Student: What is the target, and where does the nanobody sit on it?

Tutor: It is the chemoreceptor glutamine deamidase CheD, and the site spans several strands and neighboring loops. Every binding effect here is a prediction from modeled structures, and nothing is measured.

Student: The target sequence is MSTTEAVVIKVGIADVKIARFPDTIRTSGLGSCVGLVLYDKEKQTAGLVHVMLPDSTLSKTAELNRAKYADTAVQTTIDMLIEAGCRKFALKAKLAGGSEMFKFKSTNDLMKIGPRNVLAIKEQLSLFNIPIISEDTGGSSGRTIEFEPKSCMLHIRTVKQGEKTI

The starting nanobody, numbered sequentially rather than by an antibody scheme, is EVKLVESGGGLVQPGGSLRLSCAASGSISILDDMGWYRQTPGKQRDLVADIFDGGIAYYGDSVKGRFTISRDNTKNTVYLQMNSLKPEDTAVYYCYGLDFRGPEYWGQGTQVTVSS

A model of the two together, with the target as the first chain:
């Protein structure tokens, strides 16, 4: 069969993968984690990374999962997209997640992990001059997201909130 | 059509335990998100626990540390182990499931009563 059938590429927690049209790419379980999509529209190619934590500099070990932390995940996804034939200057971003799944009063006003993940990712995107086209961050619900490289639309599902497209 | 079937509710004393299960029957697709909400009369449904097909789980603050959610994707079944039950855990517990491109599914609910 010469026709290519589209598959949904699934990205787990603290992982990163690349998808090309006609495939789509999905990650679930975005509570305080952030799903970041970097894409090149004309190459119809995207990377999706499921980021758990804002900052890798707290780790002293050499065995670092580069997809897990915002500061290494953004660079890693860029590098994978360039290797896949994307153009760095054309990369654009969409992101979702970074929720506070539970109200929790901080006794010392420390920022929750969700908002910290979002902030850290935005700082990295700024350092690499990658524009954020759309986002659906914060809130108190977990999300599943799926990106279509052809349309460049990010679909978001949340219990009791239906489907949103950004 | 997918149908969610809950089991395991009942009456239990404070400090006791119950295990709820919820099996998805019908269409075979692995649901992207499954979990439990609970409702007391006159209130909105509150999140108890949520688990995604990759195994990532989230809990409501009032049950964290006492309840554990798990799932068996080969059976499209979700489980809720409820330990150290308190009277305030008394509620109707609803199983739910979410198919990303499809509908949201809800069970009929199972009563959990924590009372001496």
């Amino acid at each position: 069969m010469s026709t290519t059938e589209a598959v949904v590429i699934k990205v787990g927690i603290a992982d990163v993968k690349i998808a090309r049209f006609p495939d789509t790419i999905r990650t679930s379980g975005l509570g305080s984690c952030v799903g970041l999509v970097l894409y090149d529209k004309e190459k119809q190619t995207a990377g999706l990374v499921h980021v758990m934590l804002p900052d890798s500099t707290l780790s002293k070990t050499a065995e670092l999962n580069r997809a897990k932390y915002a500061d290494t995940a953004v660079q890693t996804t860029i590098d994978m997209l360039i290797e896949a034939g994307c153009r760095k200057f054309a990369l654009k971003a969409k992101l979702a997640g970074g929720s506070e799944m539970f109200k929790f009063k901080s006794t010392n006003d420390l920022m929750k992990i969700g908002p910290r993940n979002v902030l850290a990712i935005k700082e990295q995107l700024s350092l690499f001059n990658i524009p954020i086209i759309s986002e659906d961050t914060g809130g108190s619900s977990g999300r599943t997201i799926e990106f279509e490289p052809k349309s460049c639309m990010l679909h978001i599902r949340t219990v009791k909130q239906g489907e949103k497209t950004i | 059509e997918v149908k969610l079937v809950e089991s395991g509710g009942g009456l239990v004393q404070p400090g006791g335990s119950l295990r709820l299960s919820c099996a998805a029957s019908g269409s075979i697709s692995i649901l992207d998100d499954m979990g439990w909400y609970r409702q007391t009369p006159g209130k909105q449904r509150d999140l108890v626990a949520d688990i995604f097909d990759g195994g990532i789980a989230y809990y409501g603050d009032s049950v964290k540390g006492r309840f554990t959610i798990s799932r068996d994707n080969t059976k499209n079944t979700v489980y809720l182990q409820m330990n150290s039950l308190k009277p305030e855990d008394t509620a109707v517990y609803y199983c739910y499931g979410l198919d990303f491109r499809g509908p949201e599914y809800w069970g009929q609910g199972t009563q959990v009563t924590v009372s001496s």

If we make p.Ala57Thr in the binder's CDR2, do we lose affinity?

Tutor: No, we are predicted to gain it, and this becomes the running best. Neither side chain touches the target steadily, so any benefit is probably indirect. Binder Asp61 gains a hydrogen bond to the backbone of target Lys103, while binder Asp53 loses one to target Ser28.

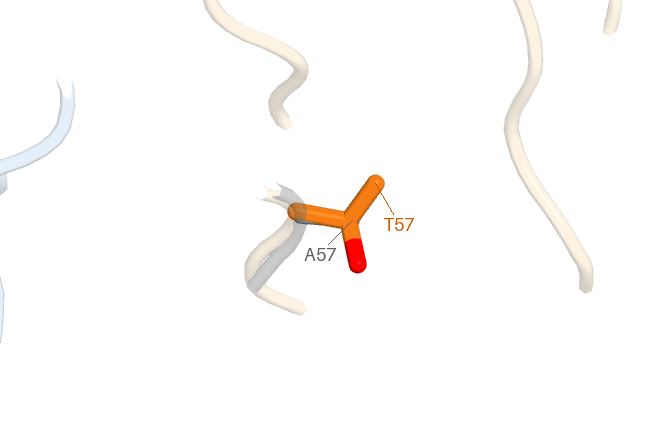
The p.Ala57Thr site has no target residue close enough to draw; close-ups show old side chains in gray, new ones in orange and target residues in blue. Only one of the repeated predictions is pictured each time, with dashes for its possible hydrogen bonds; the text goes by what most predictions agree on, which may be fewer bonds.

Student: Is p.Tyr58Thr in CDR2 a stronger binder, a weaker binder, or no change?

Tutor: A far weaker predicted binder. Tyrosine hydrogen-bonds to the backbone of target Gly29 and Gly31 and lies against Met101. Threonine keeps only the Met101 contact, probably because its hydroxyl cannot reach as far.

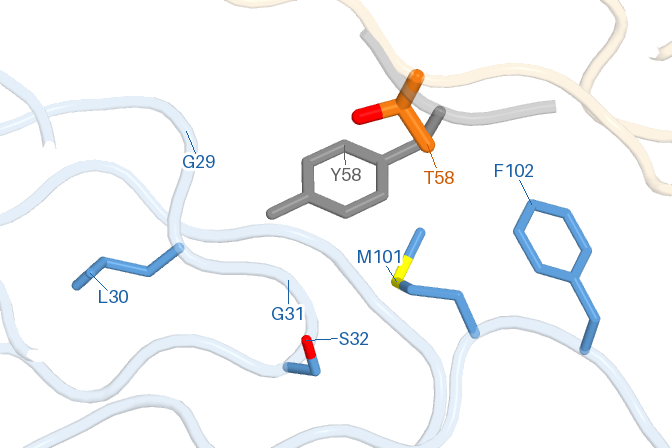
The p.Tyr58Thr substitution with target Gly29, Gly31 and Met101.

Student: Would p.Gly54Asn in CDR2 bind less well than the running best?

Tutor: No, it is predicted to bind better, and we carry it forward. Glycine makes no steady contact, whereas asparagine hydrogen-bonds to target Ser28, including its backbone. Binder Asp53 also regains its Ser28 bond. An amide seems well suited to this polar spot.

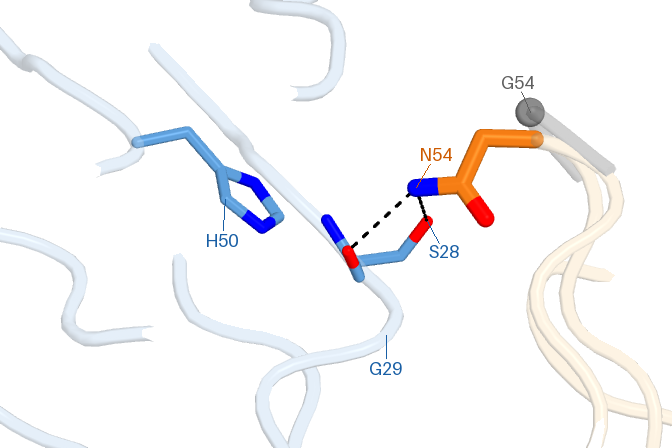
The p.Gly54Asn substitution with target Ser28, Gly29 and His50.

Student: After p.Tyr59Glu in CDR2 and p.Leu98Gly in CDR3, does binding go down?

Tutor: No, predicted binding goes up, and both join the running best. Binder Glu59 grazes target Phe102, where tyrosine had no steady contact. Binder Leu98 rested against target Arg157, which glycine hardly reaches. Binder Asp32 and Asp33 now form salt bridges with that arginine, Asp32 leaving target Arg26. Removing leucine may make room for this, though neither substitution can be credited alone.

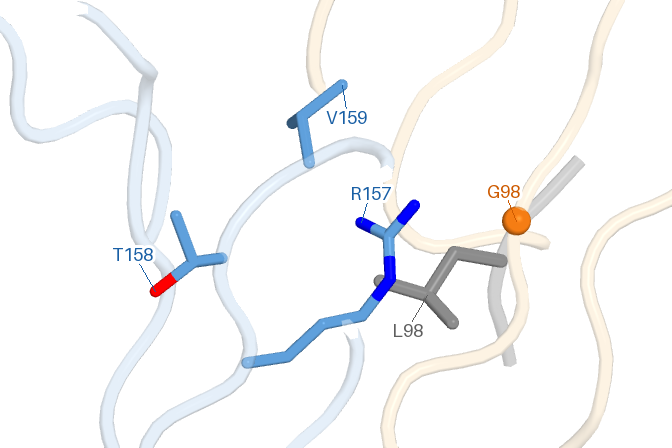
The p.Leu98Gly substitution with target Arg157, Thr158 and Val159.

Student: Do p.Ile56Met in CDR2 and p.Asp99Gln in CDR3 together improve or worsen binding?

Tutor: They worsen predicted binding. Methionine keeps isoleucine's contacts with target Ile13 and Gly29. Glutamine loses the backbone hydrogen bond that binder Asp99 makes to target Arg157, and binder Glu104 loses its salt bridge there. That may be the cost, but the substitutions are not separated.

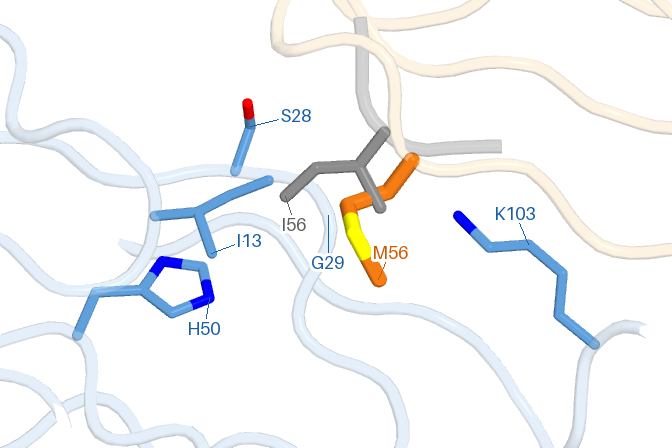
The p.Ile56Met substitution with target Ile13 and Gly29.

Student: If we make p.Asp33Gln in CDR1 along with p.Gly98Arg, do we lose affinity?

Tutor: Yes, predicted affinity falls sharply. Binder Gln33 touches target Val159 in place of the salt bridge to Arg157, which binder Asp32 also loses. Binder Arg98 hydrogen-bonds to the target's Thr158 backbone but puts positive charge beside Arg157. Both the lost acid and the repulsion could contribute.

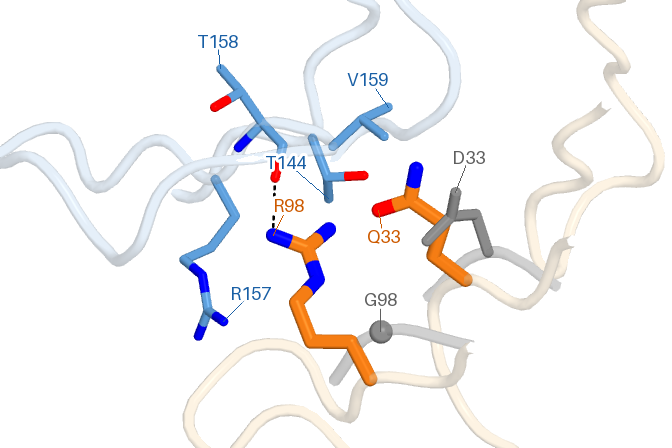
The p.Asp33Gln and p.Gly98Arg substitutions with target Arg157, Thr158 and Val159.

Student: Where does p.Gly98Thr belong: stronger, weaker, or unchanged?

Tutor: Much weaker, in the prediction. Threonine presses against target Arg157, which loses its bonds to binder Asp32, Asp33 and Tyr96. Even a modest side chain seems to crowd the arginine away from its partners.

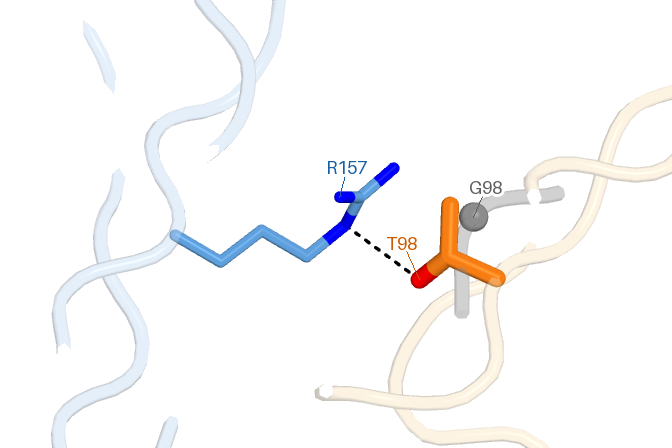
The p.Gly98Thr substitution with target Arg157.

Student: Would p.Tyr58Thr, made on the current running best, bind less well?

Tutor: Yes, less well, by prediction. The hydrogen bonds to target Gly29 and Gly31 disappear again, and threonine only skims Met101. Tyrosine's reach appears to matter in both backgrounds.

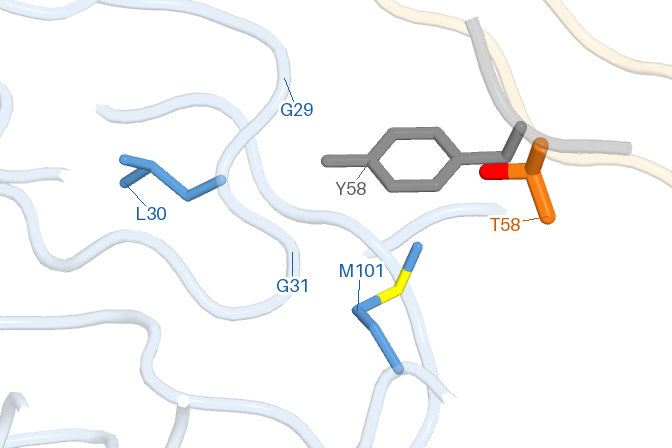
The p.Tyr58Thr substitution with target Gly29, Leu30, Gly31 and Met101.

Student: After p.Phe52His in CDR2 and p.Gly98Ser, does binding go down?

Tutor: Yes, predicted binding drops steeply, and this candidate has no reliable placement on the target. Binder Phe52 covers target Ser28, Gly29, Gly142 and Val159. Histidine is more polar, and serine adds bulk near target Arg157, so either could be responsible.

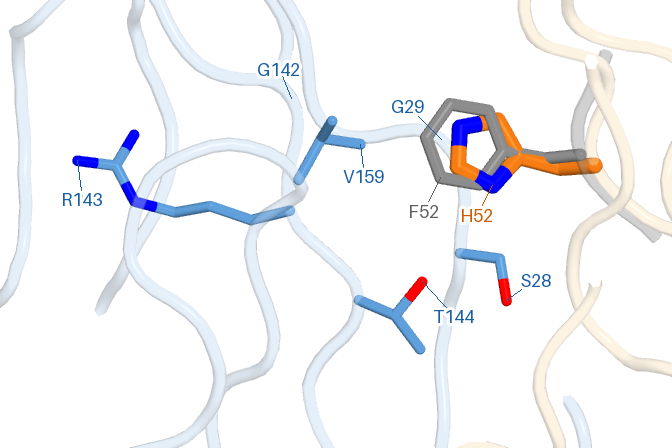
The p.Phe52His substitution with target Ser28, Gly29, Gly142 and Val159.

Student: Can you tell me whether p.Gly98Trp improves or worsens binding?

Tutor: It greatly worsens predicted binding. Tryptophan leans on target Arg157, and binder Asp32 leaves Arg157 and Thr144 for Arg26. The added contact apparently cannot repay the disturbed polar network.

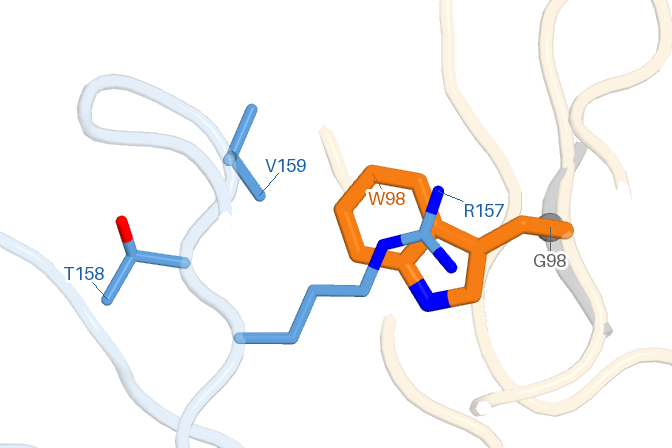
The p.Gly98Trp substitution with target Arg157, Thr158 and Val159, with the old binder laid onto the new pose.

Student: If we make p.Phe100Val in CDR3, do we lose affinity?

Tutor: Yes, a large loss is predicted. Phenylalanine nestles among target Arg26, Thr144, Ile145, Glu146, His155 and Arg157. Valine touches these too, plus Ile156, so contacts here do not explain the loss. It may fill the space less well, and binder Asp32 again loses target Arg157.

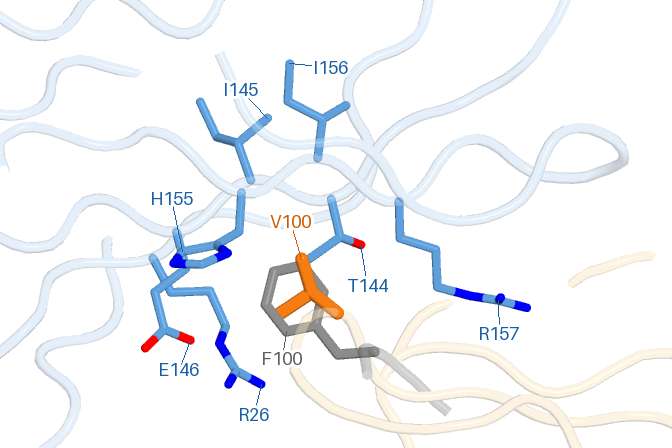
The p.Phe100Val substitution with target Arg26, Thr144, Ile145, Glu146, His155 and Arg157.

Student: Is p.Asp99Trp stronger, weaker, or no different?

Tutor: Far weaker in predicted binding, with no trustworthy complex. Binder Asp99 holds target Arg157 through a backbone hydrogen bond, so its side chain may help shape the loop. That remains a guess.

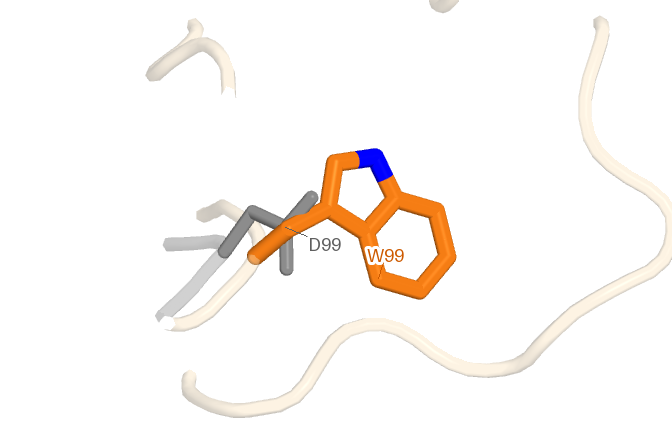
The p.Asp99Trp site, with no target residue close enough to draw.

Student: Would p.Glu59Asp bind less well than the running best?

Tutor: No, it is predicted to bind about as well, and we keep glutamate. Either acid only brushes target Phe102, so length seems unimportant here.

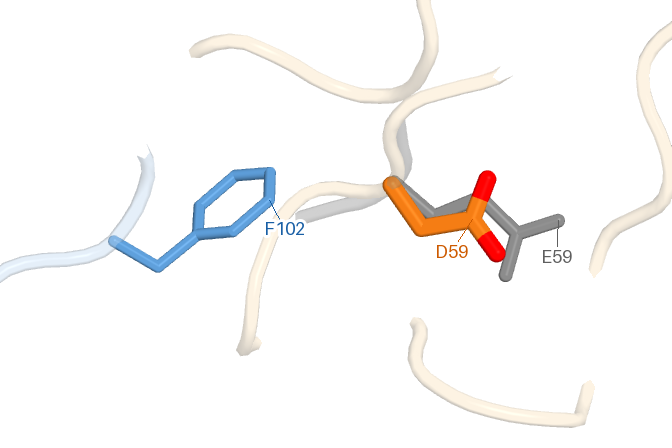
The p.Glu59Asp substitution with target Phe102.

Student: After p.Asp53Gly in CDR2, does binding go down?

Tutor: Yes, predicted binding goes down a long way, and the placement becomes uncertain. Aspartate forms a salt bridge with target Lys10 and a hydrogen bond to Ser28. Glycine has no side chain for either job and may also loosen the loop.

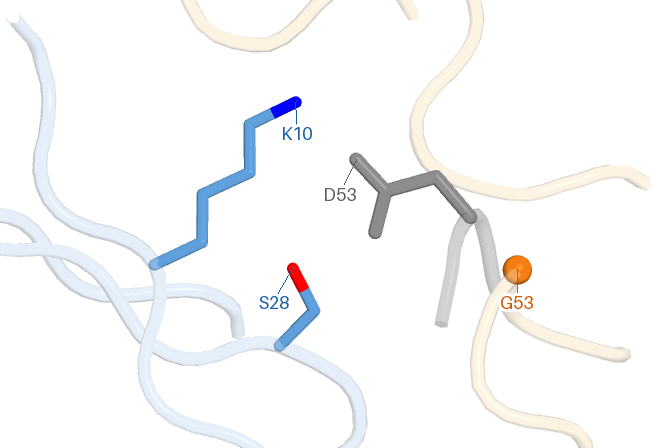
The p.Asp53Gly substitution with target Lys10 and Ser28.

Student: Does p.Arg101Gln in CDR3 improve or worsen binding?

Tutor: It worsens predicted binding severely, leaving no dependable pose. Arginine pairs with target Glu148 and rests on His155. Neutral glutamine cannot form that salt bridge, which suggests this acidic patch needs a positive partner.

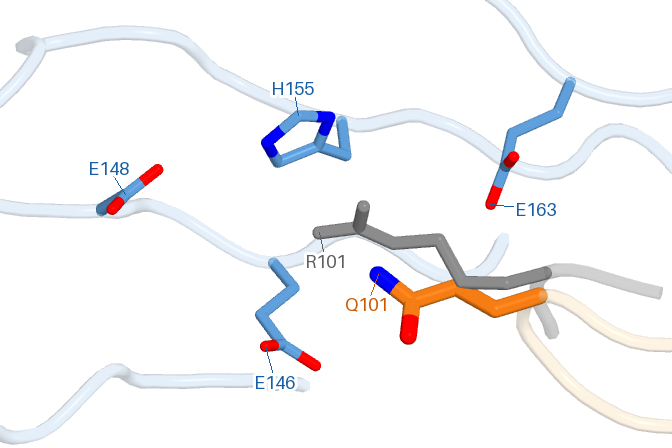
The p.Arg101Gln substitution with target Glu146, Glu148 and His155.

Student: If we make p.Gly98Asp, do we lose affinity?

Tutor: Yes, predicted affinity falls greatly, and no convincing complex emerges. An acid might seem a good partner for target Arg157, but binder Asp32, Asp33 and Glu104 already serve it. Open space appears more useful here than extra charge.

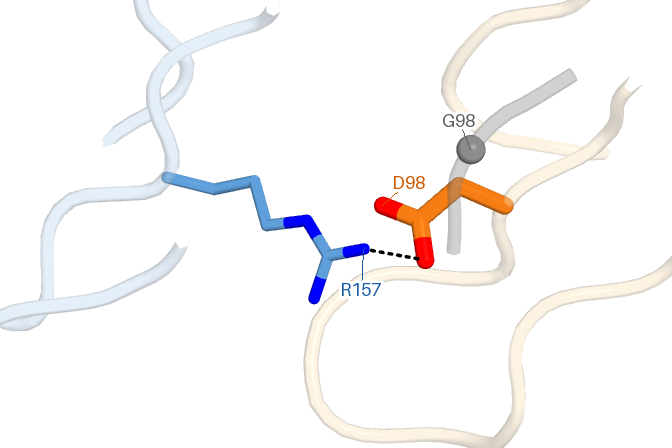
The p.Gly98Asp substitution with target Arg157.

Student: How would you sort p.Phe52Val with p.Ile56Leu: stronger, weaker, or unchanged?

Tutor: A much weaker predicted binder, whose position cannot be trusted. Binder Phe52 and Ile56 both sit against target Gly29, with Ile56 also touching Ile13. Shrinking the first and reshaping the second may spoil that fit, but their shares are unknown.

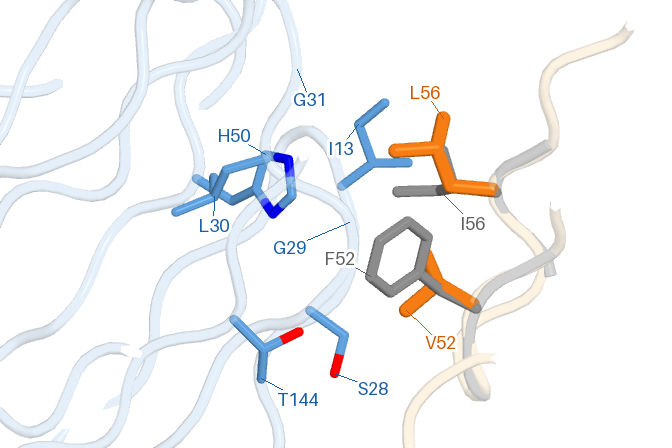
The p.Phe52Val and p.Ile56Leu substitutions with target Ile13, Ser28 and Gly29, with the variant laid onto the earlier design's pose.

Student: Which design is best overall?

Tutor: The one carrying p.Gly54Asn, p.Ala57Thr, p.Tyr59Glu and p.Leu98Gly. It is predicted to bind far better than the start, with a confidently modeled interface.

Its sequence is EVKLVESGGGLVQPGGSLRLSCAASGSISILDDMGWYRQTPGKQRDLVADIFDNGITYEGDSVKGRFTISRDNTKNTVYLQMNSLKPEDTAVYYCYGGDFRGPEYWGQGTQVTVSS

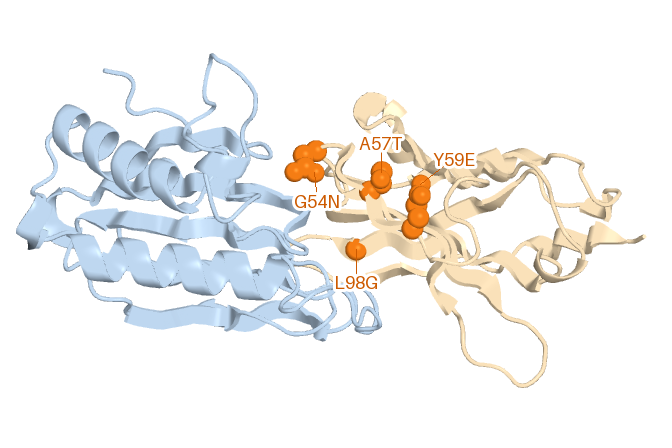
The final complex, with the target pale blue, the binder pale orange and side chains that differ from the start as orange spheres.

Student: What does this target want from a binder?

Tutor: The predictions favor surrounding target Arg157 with binder acids at 32, 33 and 104, with glycine at 98 apparently leaving room. They favor binder Asp53 opposite target Lys10, and binder Arg101 opposite target Glu148. Along the target's Ser28 to Gly31 stretch, they favor the binder's Asn54 and Tyr58 for hydrogen bonding, and probably Phe52 and Ile56 for packing, though those two change only in paired substitutions. They also favor keeping binder Asp99 and the large ring of Phe100, while 59 accepts either acid.

They disfavor adding a side chain at binder position 98, shrinking 58 or 100, putting tryptophan at 99, and removing the charge at 53 or 101.